An arginine on a loop of the target, a Cupin type-2 domain-containing protein, reaches out to form a salt bridge with the starting design. Around it lie acidic residues, glycine-containing loops and a hydrophobic stretch of strand, which a 67-residue minibinder covers with two helices. The structures here are all modeled, so every effect on binding is a prediction.

Target sequence: MEPVAQEDAAGEAGLPACRLVRAGASFTGKQGLDYAVGISAESVGARGIHLQLVTIPPGARARAHLHAGHETAIYALSGTSGCWYGARLEHHATVRPGDFFYIPAGVPHLPYNPSPTEPCTAVIARTDPNEQESVVLRPDLDALRPAQGPGPALGPGPDGGPTAPAPGRRGC

Starting binder: NDEEILKDLSEFVKYALENMELKVKGKVYLKDGEFYVEFSEKSRKTDWIRESVNTQIRMYKAEQAAQ

In silico complex, binder last:
């Protein structure tokens, strides 16, 4: 039985070794999303893959972006997120726990968390072994989907659903 | 329209060169109804940008055909 055949090119002598990464360290990417350090060139010297956890805090959204030359696969763990995508962010997906979402290389997208209280978490895999190298921000597209506030149906009122009654509204 | 698409693609190439910190010139132009991108150097990163330009062109054309 032989280990993986790759020697460390950084000048260290030794056999290839499996690497265990325990969650704990985190960073914020170019696109404004929070990542838990996982498998990448930067963490374990990976050469062809990237696998990390991503979190979108309650009410937060990413900057519009794309991944130049690299594909992304997403598996949603918890929380329900939205994602605008397309050349002008004209398409939308709702991504629920247990869903898989595929983002082709070069497709602009803007993920966000519509929940005011619950974070969204997912596993991401990307064909770029580097964590941030292929991220290209699209600030011109951010303006096409302005930051949202709570809608009238999500206001602090007790009914969360029906709006206030007709113009004789009860007390202000 | 083709003029707005040219502007959008040109902005993308600018952002890509900046975000990847490339000291490379890139140009998008329209010739005979087709979009092209050229770079002053070829590298793995400019290949990624070119592929992404081509993807976006296909998306723009698909949106035009749907209308």
């Amino acid at each position: 039985m032989e280990p993986v055949a790759q020697e460390d090119a950084a000048g260290e002598a030794g056999l290839p070794a499996c690497r265990l990464v325990r969650a704990g360290a985190s960073f914020t990417g170019k696109q404004g999303l929070d990542y838990a350090v996982g498998i990448s060139a930067e963490s374990v010297g990976a050469r062809g893959i990237h696998l990390q956890l991503v979190t979108i805090p309650p009410g937060a959204r990413a900057r519009a972006h794309l991944h130049a030359g690299h594909e992304t696969a997403i598996y949603a763990l918890s929380g329900t997120s939205g994602c605008w995508y397309g050349a002008r962010l004209e398409h939308h997906a709702t991504v629920r726990p247990g869903d898989f979402f595929y983002i082709p290389a070069g497709v602009p997208h803007l993920p966000y968390n519509p929940s005011p209280t619950e974070p969204c978490t997912a596993v991401i895999a990307r064909t770029d072994p580097n964590e941030q190298e292929s991220v290209v921000l699209r600030p011109d597209l951010d303006a096409l989907r302005p930051a949202q506030g709570p809608g009238p149906a999500l206001g602090p009122g007790p009914d969360g659903g029906p709006t206030a009654p007709a113009p004789g509204r009860r007390g202000c | 329209n083709d003029e707005e698409i040219l502007k959008d693609l040109s902005e993308f190439v600018k952002y890509a060169l900046e975000n990847m910190e490339l000291k490379v010139k890139g140009k998008v132009y329209l010739k005979d109804g087709e979009f092209y991108v050229e770079f002053s150097e070829k590298s793995r990163k400019t290949d990624w940008i070119r592929e992404s330009v081509n993807t976006q062109i296909r998306m723009y054309k698909a949106e035009q055909a749907a209308q």

## Trial 1: Asp8 and Met20

Q: Is the binder predicted to bind better with Asp8 to Met and Met20 to Arg?

A: No, far worse. On the binder's first helix, Asp8 makes the salt bridge to the target's Arg88, while Met20 brushes the target around Val136. The variant has no reliable placement, so its contacts cannot show which mutation is responsible.

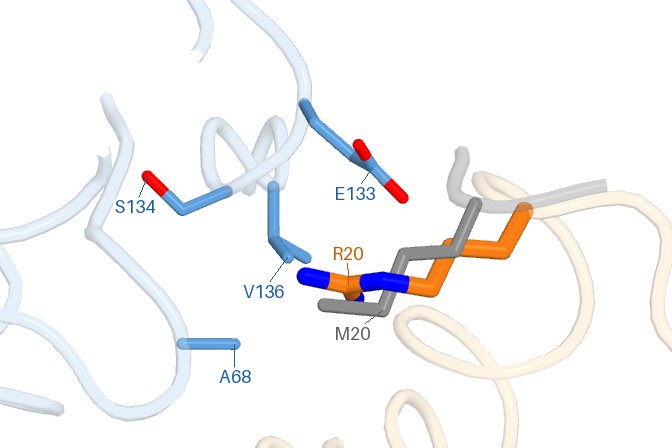
Met20 to Arg near the target's Ala68, Glu133, Ser134 and Val136, with the old side chain gray, the new one orange and target residues blue. Throughout, dashed lines are the polar contacts of just the one model drawn; the text counts only contacts that most of the models share.

## Trial 2: Glu11 and Ala16

Q: With Glu11 to Gln and Ala16 to Leu, is the binder expected to bind less well?

A: Yes, far less well, and it has no dependable docking position. Gln removes a negative charge near the target's Asp140, which seems harmless. Ala16 already rests against the target's Val136, so leucine may not fit.

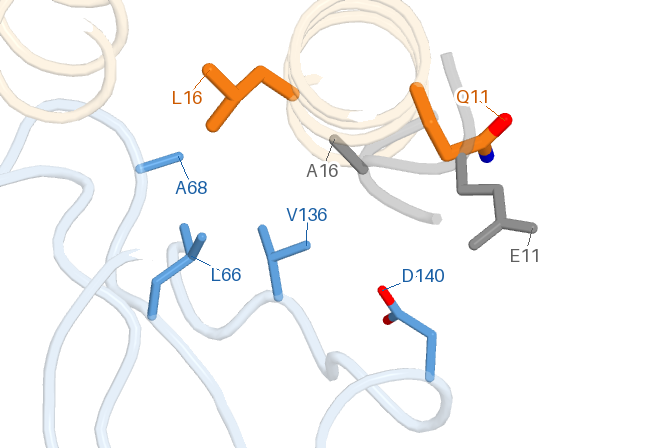
Ala16 to Leu and Glu11 to Gln, with the target's Leu66, Ala68, Val136 and Asp140.

## Trial 3: Glu11 and Thr55

Q: What do Glu11 to Gln and Thr55 to Asp do to predicted binding?

A: They impair it. Gln11 sheds the like-charge pairing with the target's Asp140. On the second helix, Thr55 grazes the target's Ala105, Gly106 and Val107, and Asp no longer reaches the valine. A charge may suit this uncharged loop poorly, despite new contacts from the binder's Asn19 and Met59.

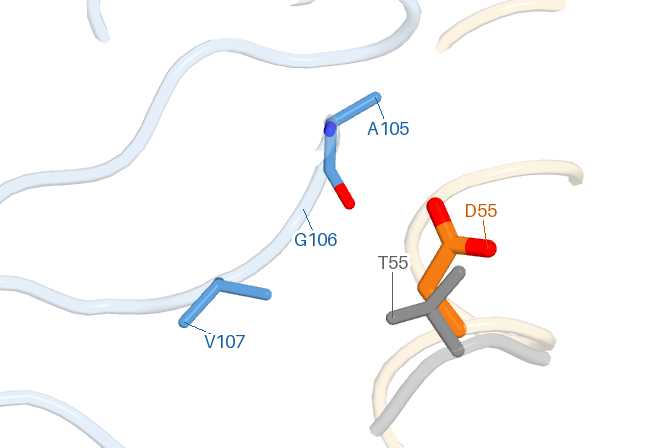
Thr55 to Asp beside the target's Ala105, Gly106 and Val107.

## Trial 4: Glu51 and Met59

Q: Does modeled binding improve with Glu51 to Pro and Met59 to Arg?

A: No, it is far worse, with no trustworthy placement. Glu51 only skims the target's Gly69, but proline can disrupt a helix. Met59 lies against the target's Gly86, Ala87 and Val107, a largely nonpolar patch that probably disfavors arginine.

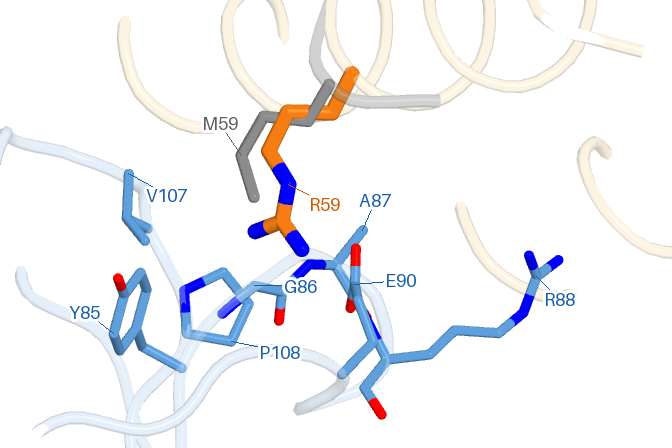
Met59 to Arg, laid onto the earlier design's pose, near the target's Gly86, Ala87, Arg88 and Val107.

## Trial 5: Glu11 and Trp48

Q: Is the variant with Glu11 to Gln and Trp48 to Asp predicted to bind less well than the starting design?

A: No, it binds better in the model and becomes the best design so far. Trp48 spreads across the target's Ala68, Gly69, His70, Glu133 and Ser134, whereas Asp keeps only Ala68 and Gly69. The binder's Lys45 replaces Arg44 in a salt bridge to the target's Glu133, and Met20 settles against the target's Val136.

Losing the bulky ring may let the helices seat better, while Gln11 may ease repulsion from the target's Asp140. Neither mutation is tested alone.

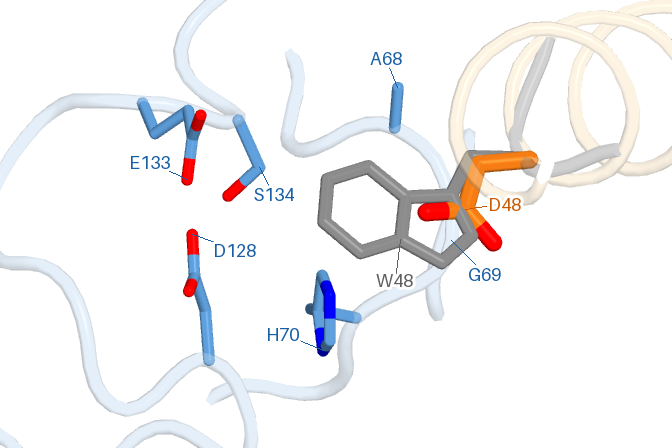
Trp48 to Asp, with the target's Ala68, Gly69, His70, Glu133 and Ser134.

## Trial 6: Asp48 and Ser52

Q: How do Asp48 to Glu and Ser52 to Met affect computed binding?

A: They impair it greatly, leaving the binder's position uncertain. Asp48 sits against the target's Ala68 and Gly69, and Ser52 hydrogen-bonds to that glycine's backbone. Both replacements are longer and Met lacks the hydroxyl, so crowding or a lost bond could be the cause.

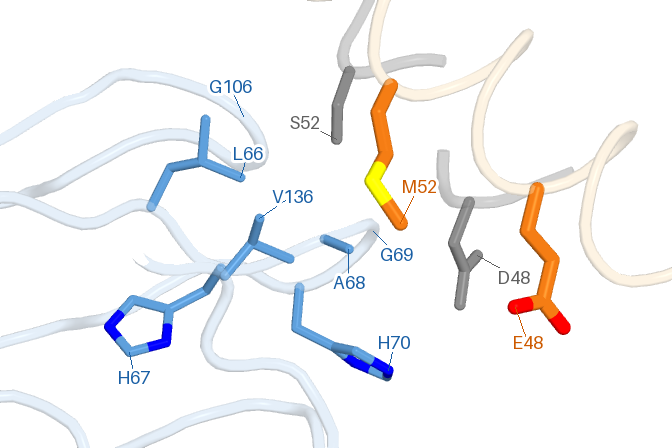
Ser52 to Met and Asp48 to Glu near the target's Ala68, Gly69, His70 and Gly106.

## Trial 7: Tyr15 and Tyr60

Q: Is binding predicted to be better with Tyr15 to Trp and Tyr60 to Phe?

A: No, worse. Trp15 covers the target's Arg138, Pro139 and Asp140 just as tyrosine does. Phe60, without the hydroxyl, keeps the target's Ala87 but lets go of Arg88. The binder's Phe12, Lys45 and Met59 also lose contacts, suggesting a looser fit overall.

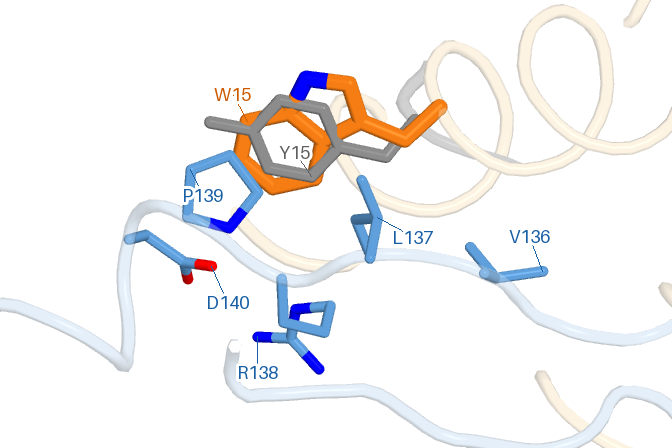
Tyr15 to Trp beside the target's Arg138, Pro139 and Asp140.

## Trial 8: Glu3

Q: Does Glu3 to Lys weaken predicted binding?

A: No, it stays about the same, and the mutation is not kept. Neither side chain makes lasting contact with the target, which probably explains why reversing the charge matters so little.

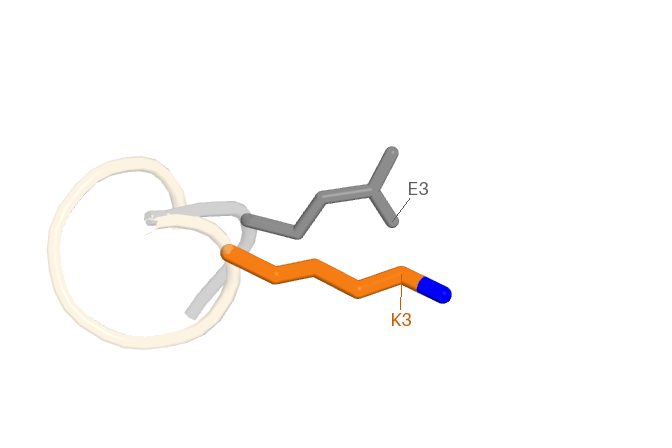
Glu3 to Lys, with no target residue close enough to be drawn.

## Trial 9: Ile5 and Thr55

Q: What do Ile5 to Met and Thr55 to Ser do to modeled binding?

A: They impair it severely, and the variant cannot be placed reliably. Ile5 only brushes the target's Arg88, and Thr55 the loop from Ala105 to Val107. Such light contacts do not explain so large a drop.

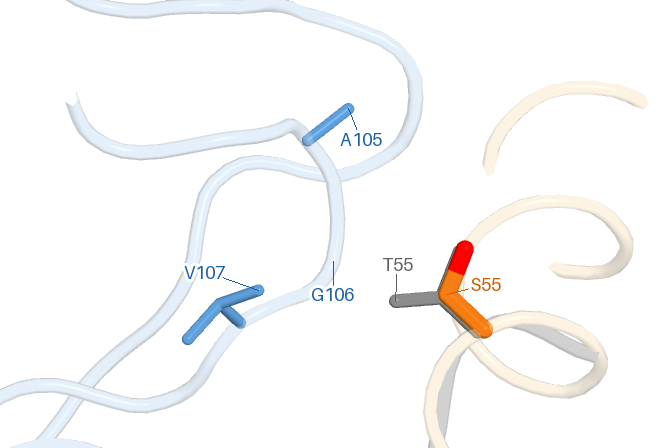
Thr55 to Ser, laid onto the earlier design's pose, beside the target's Ala105, Gly106 and Val107.

## Trial 10: Phe12 and Tyr15

Q: Is the binder expected to bind better with Phe12 to Trp and Tyr15 to Lys?

A: No, far worse, with no convincing docked arrangement. Phe12 nestles among the target's Leu66, Val136 and Arg138, where Trp may be too large. Lys gives up the flat ring that Tyr15 lays over the target's Pro139.

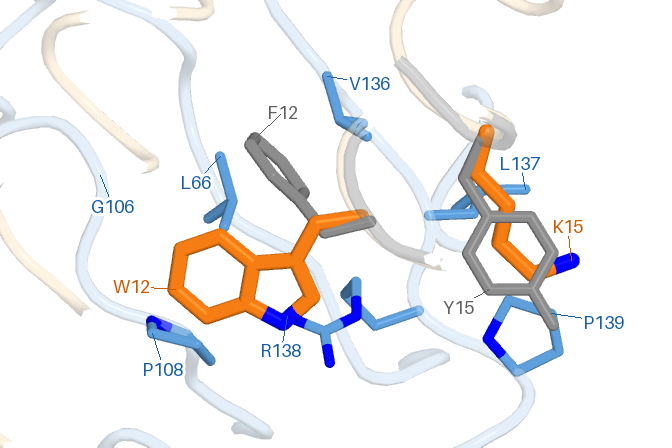
Phe12 to Trp and Tyr15 to Lys, laid onto the earlier design's pose, with the target's Leu66, Val136, Arg138 and Pro139.

## Trial 11: Phe12 and Asn19

Q: With Phe12 to Asp and Asn19 to Tyr, is the binder predicted to bind less well?

A: Yes, far less well, and its placement is unresolved. Asp brings a charge to the hydrophobic spot by the target's Leu66 and Val136. Asn19 hydrogen-bonds to the target's Lys30 and the backbone of Leu137, an arrangement that a bulky tyrosine is unlikely to preserve.

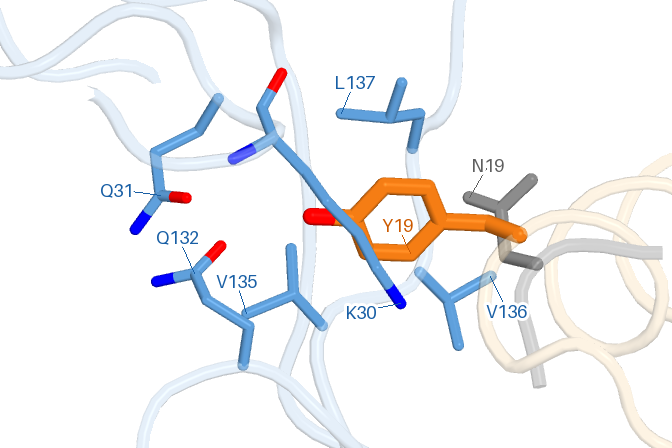
Asn19 to Tyr, laid onto the earlier design's pose, near the target's Lys30, Val135, Val136 and Leu137.

## Trial 12: Asp8

Q: What does Asp8 to Ala do to predicted binding?

A: It enhances it, giving a new best design so far. Asp8 pairs with the target's Arg88 but also sits near the negative Asp140. Ala merely grazes the target's Arg138, and the binder's Glu63 takes over the salt bridge to Arg88. The likely benefit is less repulsion while the arginine keeps a partner. Losing Asp8's charge is therefore unlikely to explain trial 1.

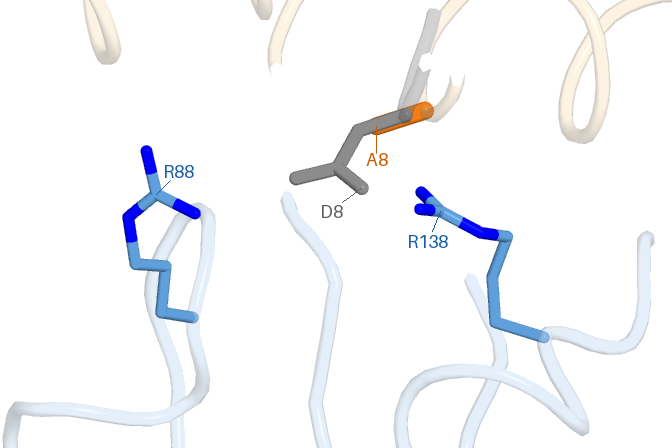
Asp8 to Ala, with the target's Arg88 and Arg138.

## Trial 13: Thr55

Q: Does computed binding improve with Thr55 to Ser alone?

A: No, it is far worse. Ser keeps a light touch on the target's Ala105 but loses Gly106 and Val107, and the binder's Met59 slips off the target's Ala87. Threonine's methyl group may help seat the helix, though the drop is large for such faint contacts. This mutation could also account for trial 9.

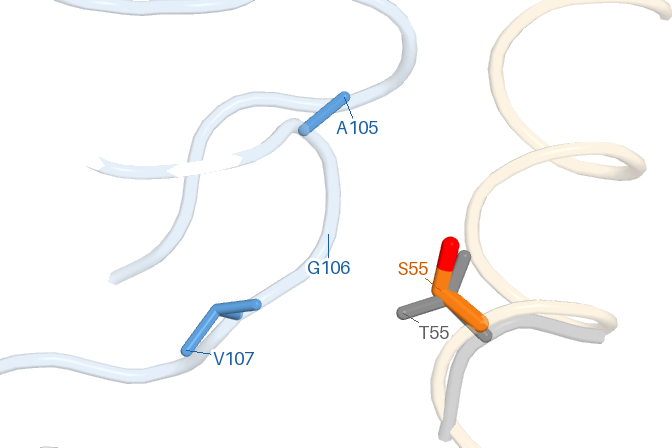
Thr55 to Ser next to the target's Ala105, Gly106 and Val107.

## Trial 14: Met20 and Met59

Q: Is the variant with Met20 to Leu and Met59 to Phe expected to bind less well than the best design so far?

A: No, it is predicted to bind better, and both mutations carry forward. Leu20 keeps the target's Val136 and trades Ala68 for Ser134. Phe59 keeps the target's Gly86, Ala87 and Val107 and adds His91.

The binder's Gln56 gains contact with the target's Pro108, although Ser52 loses its hydrogen bond to Gly69 and Glu63 lies less snugly against Arg88. Less flexible hydrophobic side chains may fit these patches better, but the credit cannot be divided.

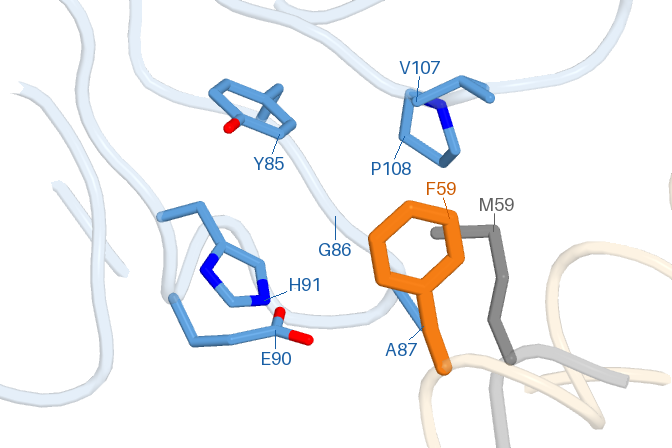
Met59 to Phe among the target's Gly86, Ala87, His91 and Val107.

## Trial 15: Gln11 and Asp48

Q: How do Gln11 to Asp and Asp48 to Asn affect modeled binding?

A: They impair it greatly, and no reliable complex emerges. Asp11 restores a negative charge where Gln skims the target's Asp140. Asn48 keeps the size but drops the charge of the residue against the target's Ala68 and Gly69. Either could be responsible.

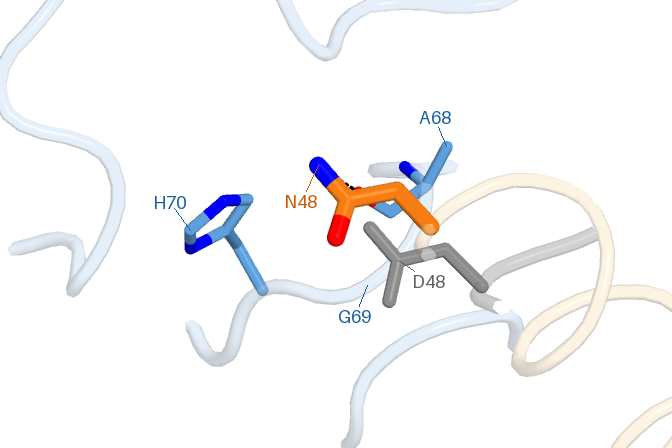
Asp48 to Asn beside the target's Ala68, Gly69 and His70.

## Trial 16: Asp48 and Thr55

Q: Is the binder predicted to bind better with Asp48 to Gln and Thr55 to Ser?

A: No, far worse, with its position in doubt. Gln puts a longer, neutral side chain by the target's Ala68 and Gly69, and Ser removes the methyl group near Val107. Thr55 to Ser is costly alone, so this says little about Gln48.

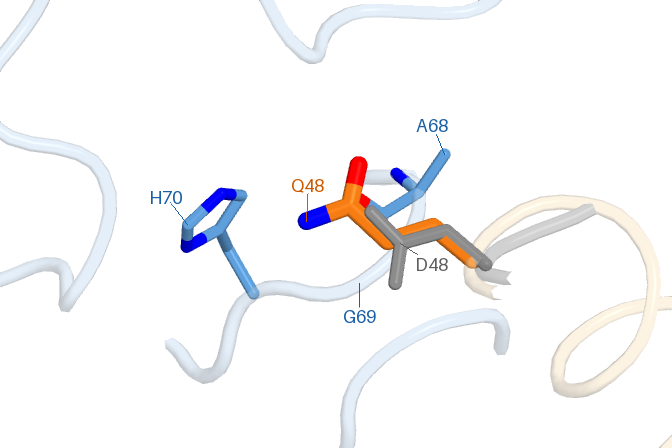
Asp48 to Gln, laid onto the earlier design's pose, beside the target's Ala68, Gly69 and His70.

## What this target wants

The best design overall comes from trial 14 and carries Asp8 to Ala, Glu11 to Gln, Met20 to Leu, Trp48 to Asp and Met59 to Phe. It is predicted to bind far better than the start, with a confidently modeled interface.

Final binder: NDEEILKALSQFVKYALENLELKVKGKVYLKDGEFYVEFSEKSRKTDDIRESVNTQIRFYKAEQAAQ

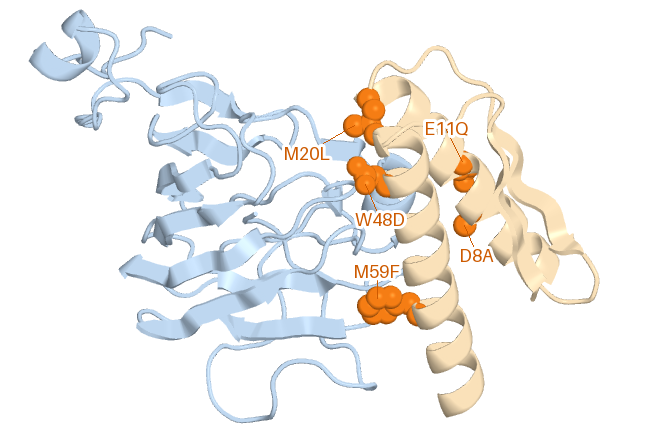
The final complex, with the target pale blue, the binder pale orange and side chains that differ from the start as orange spheres.

On the binder's first helix, the predictions favor hydrophobic cover for the target's Val136, supplied by Phe12, a small Ala16 and Leu20. Tyr15 lays its ring on the target's Pro139, and Asn19 provides hydrogen bonds to Lys30 and Leu137. Positions 8 and 11 fare best uncharged, probably because of the target's Asp140.

On the second helix, they favor short polar residues, Asp48 and Ser52, against the target's glycine-containing loops, with Ser52 now hydrogen-bonding to the backbone of Gly106. They also favor threonine at 55 and the aromatic Phe59 and Tyr60 over the target's Ala87. The binder's Gln56 hydrogen-bonds to the target's Arg138, while Lys45 and Glu63 form salt bridges with the target's Glu133 and Arg88.

The clearest thing to avoid is serine at 55. More tentatively, since these mutations come in pairs, the predictions disfavor extra bulk at 12, 16, 19 and 52, proline within the second helix, and charges against the target's nonpolar patches.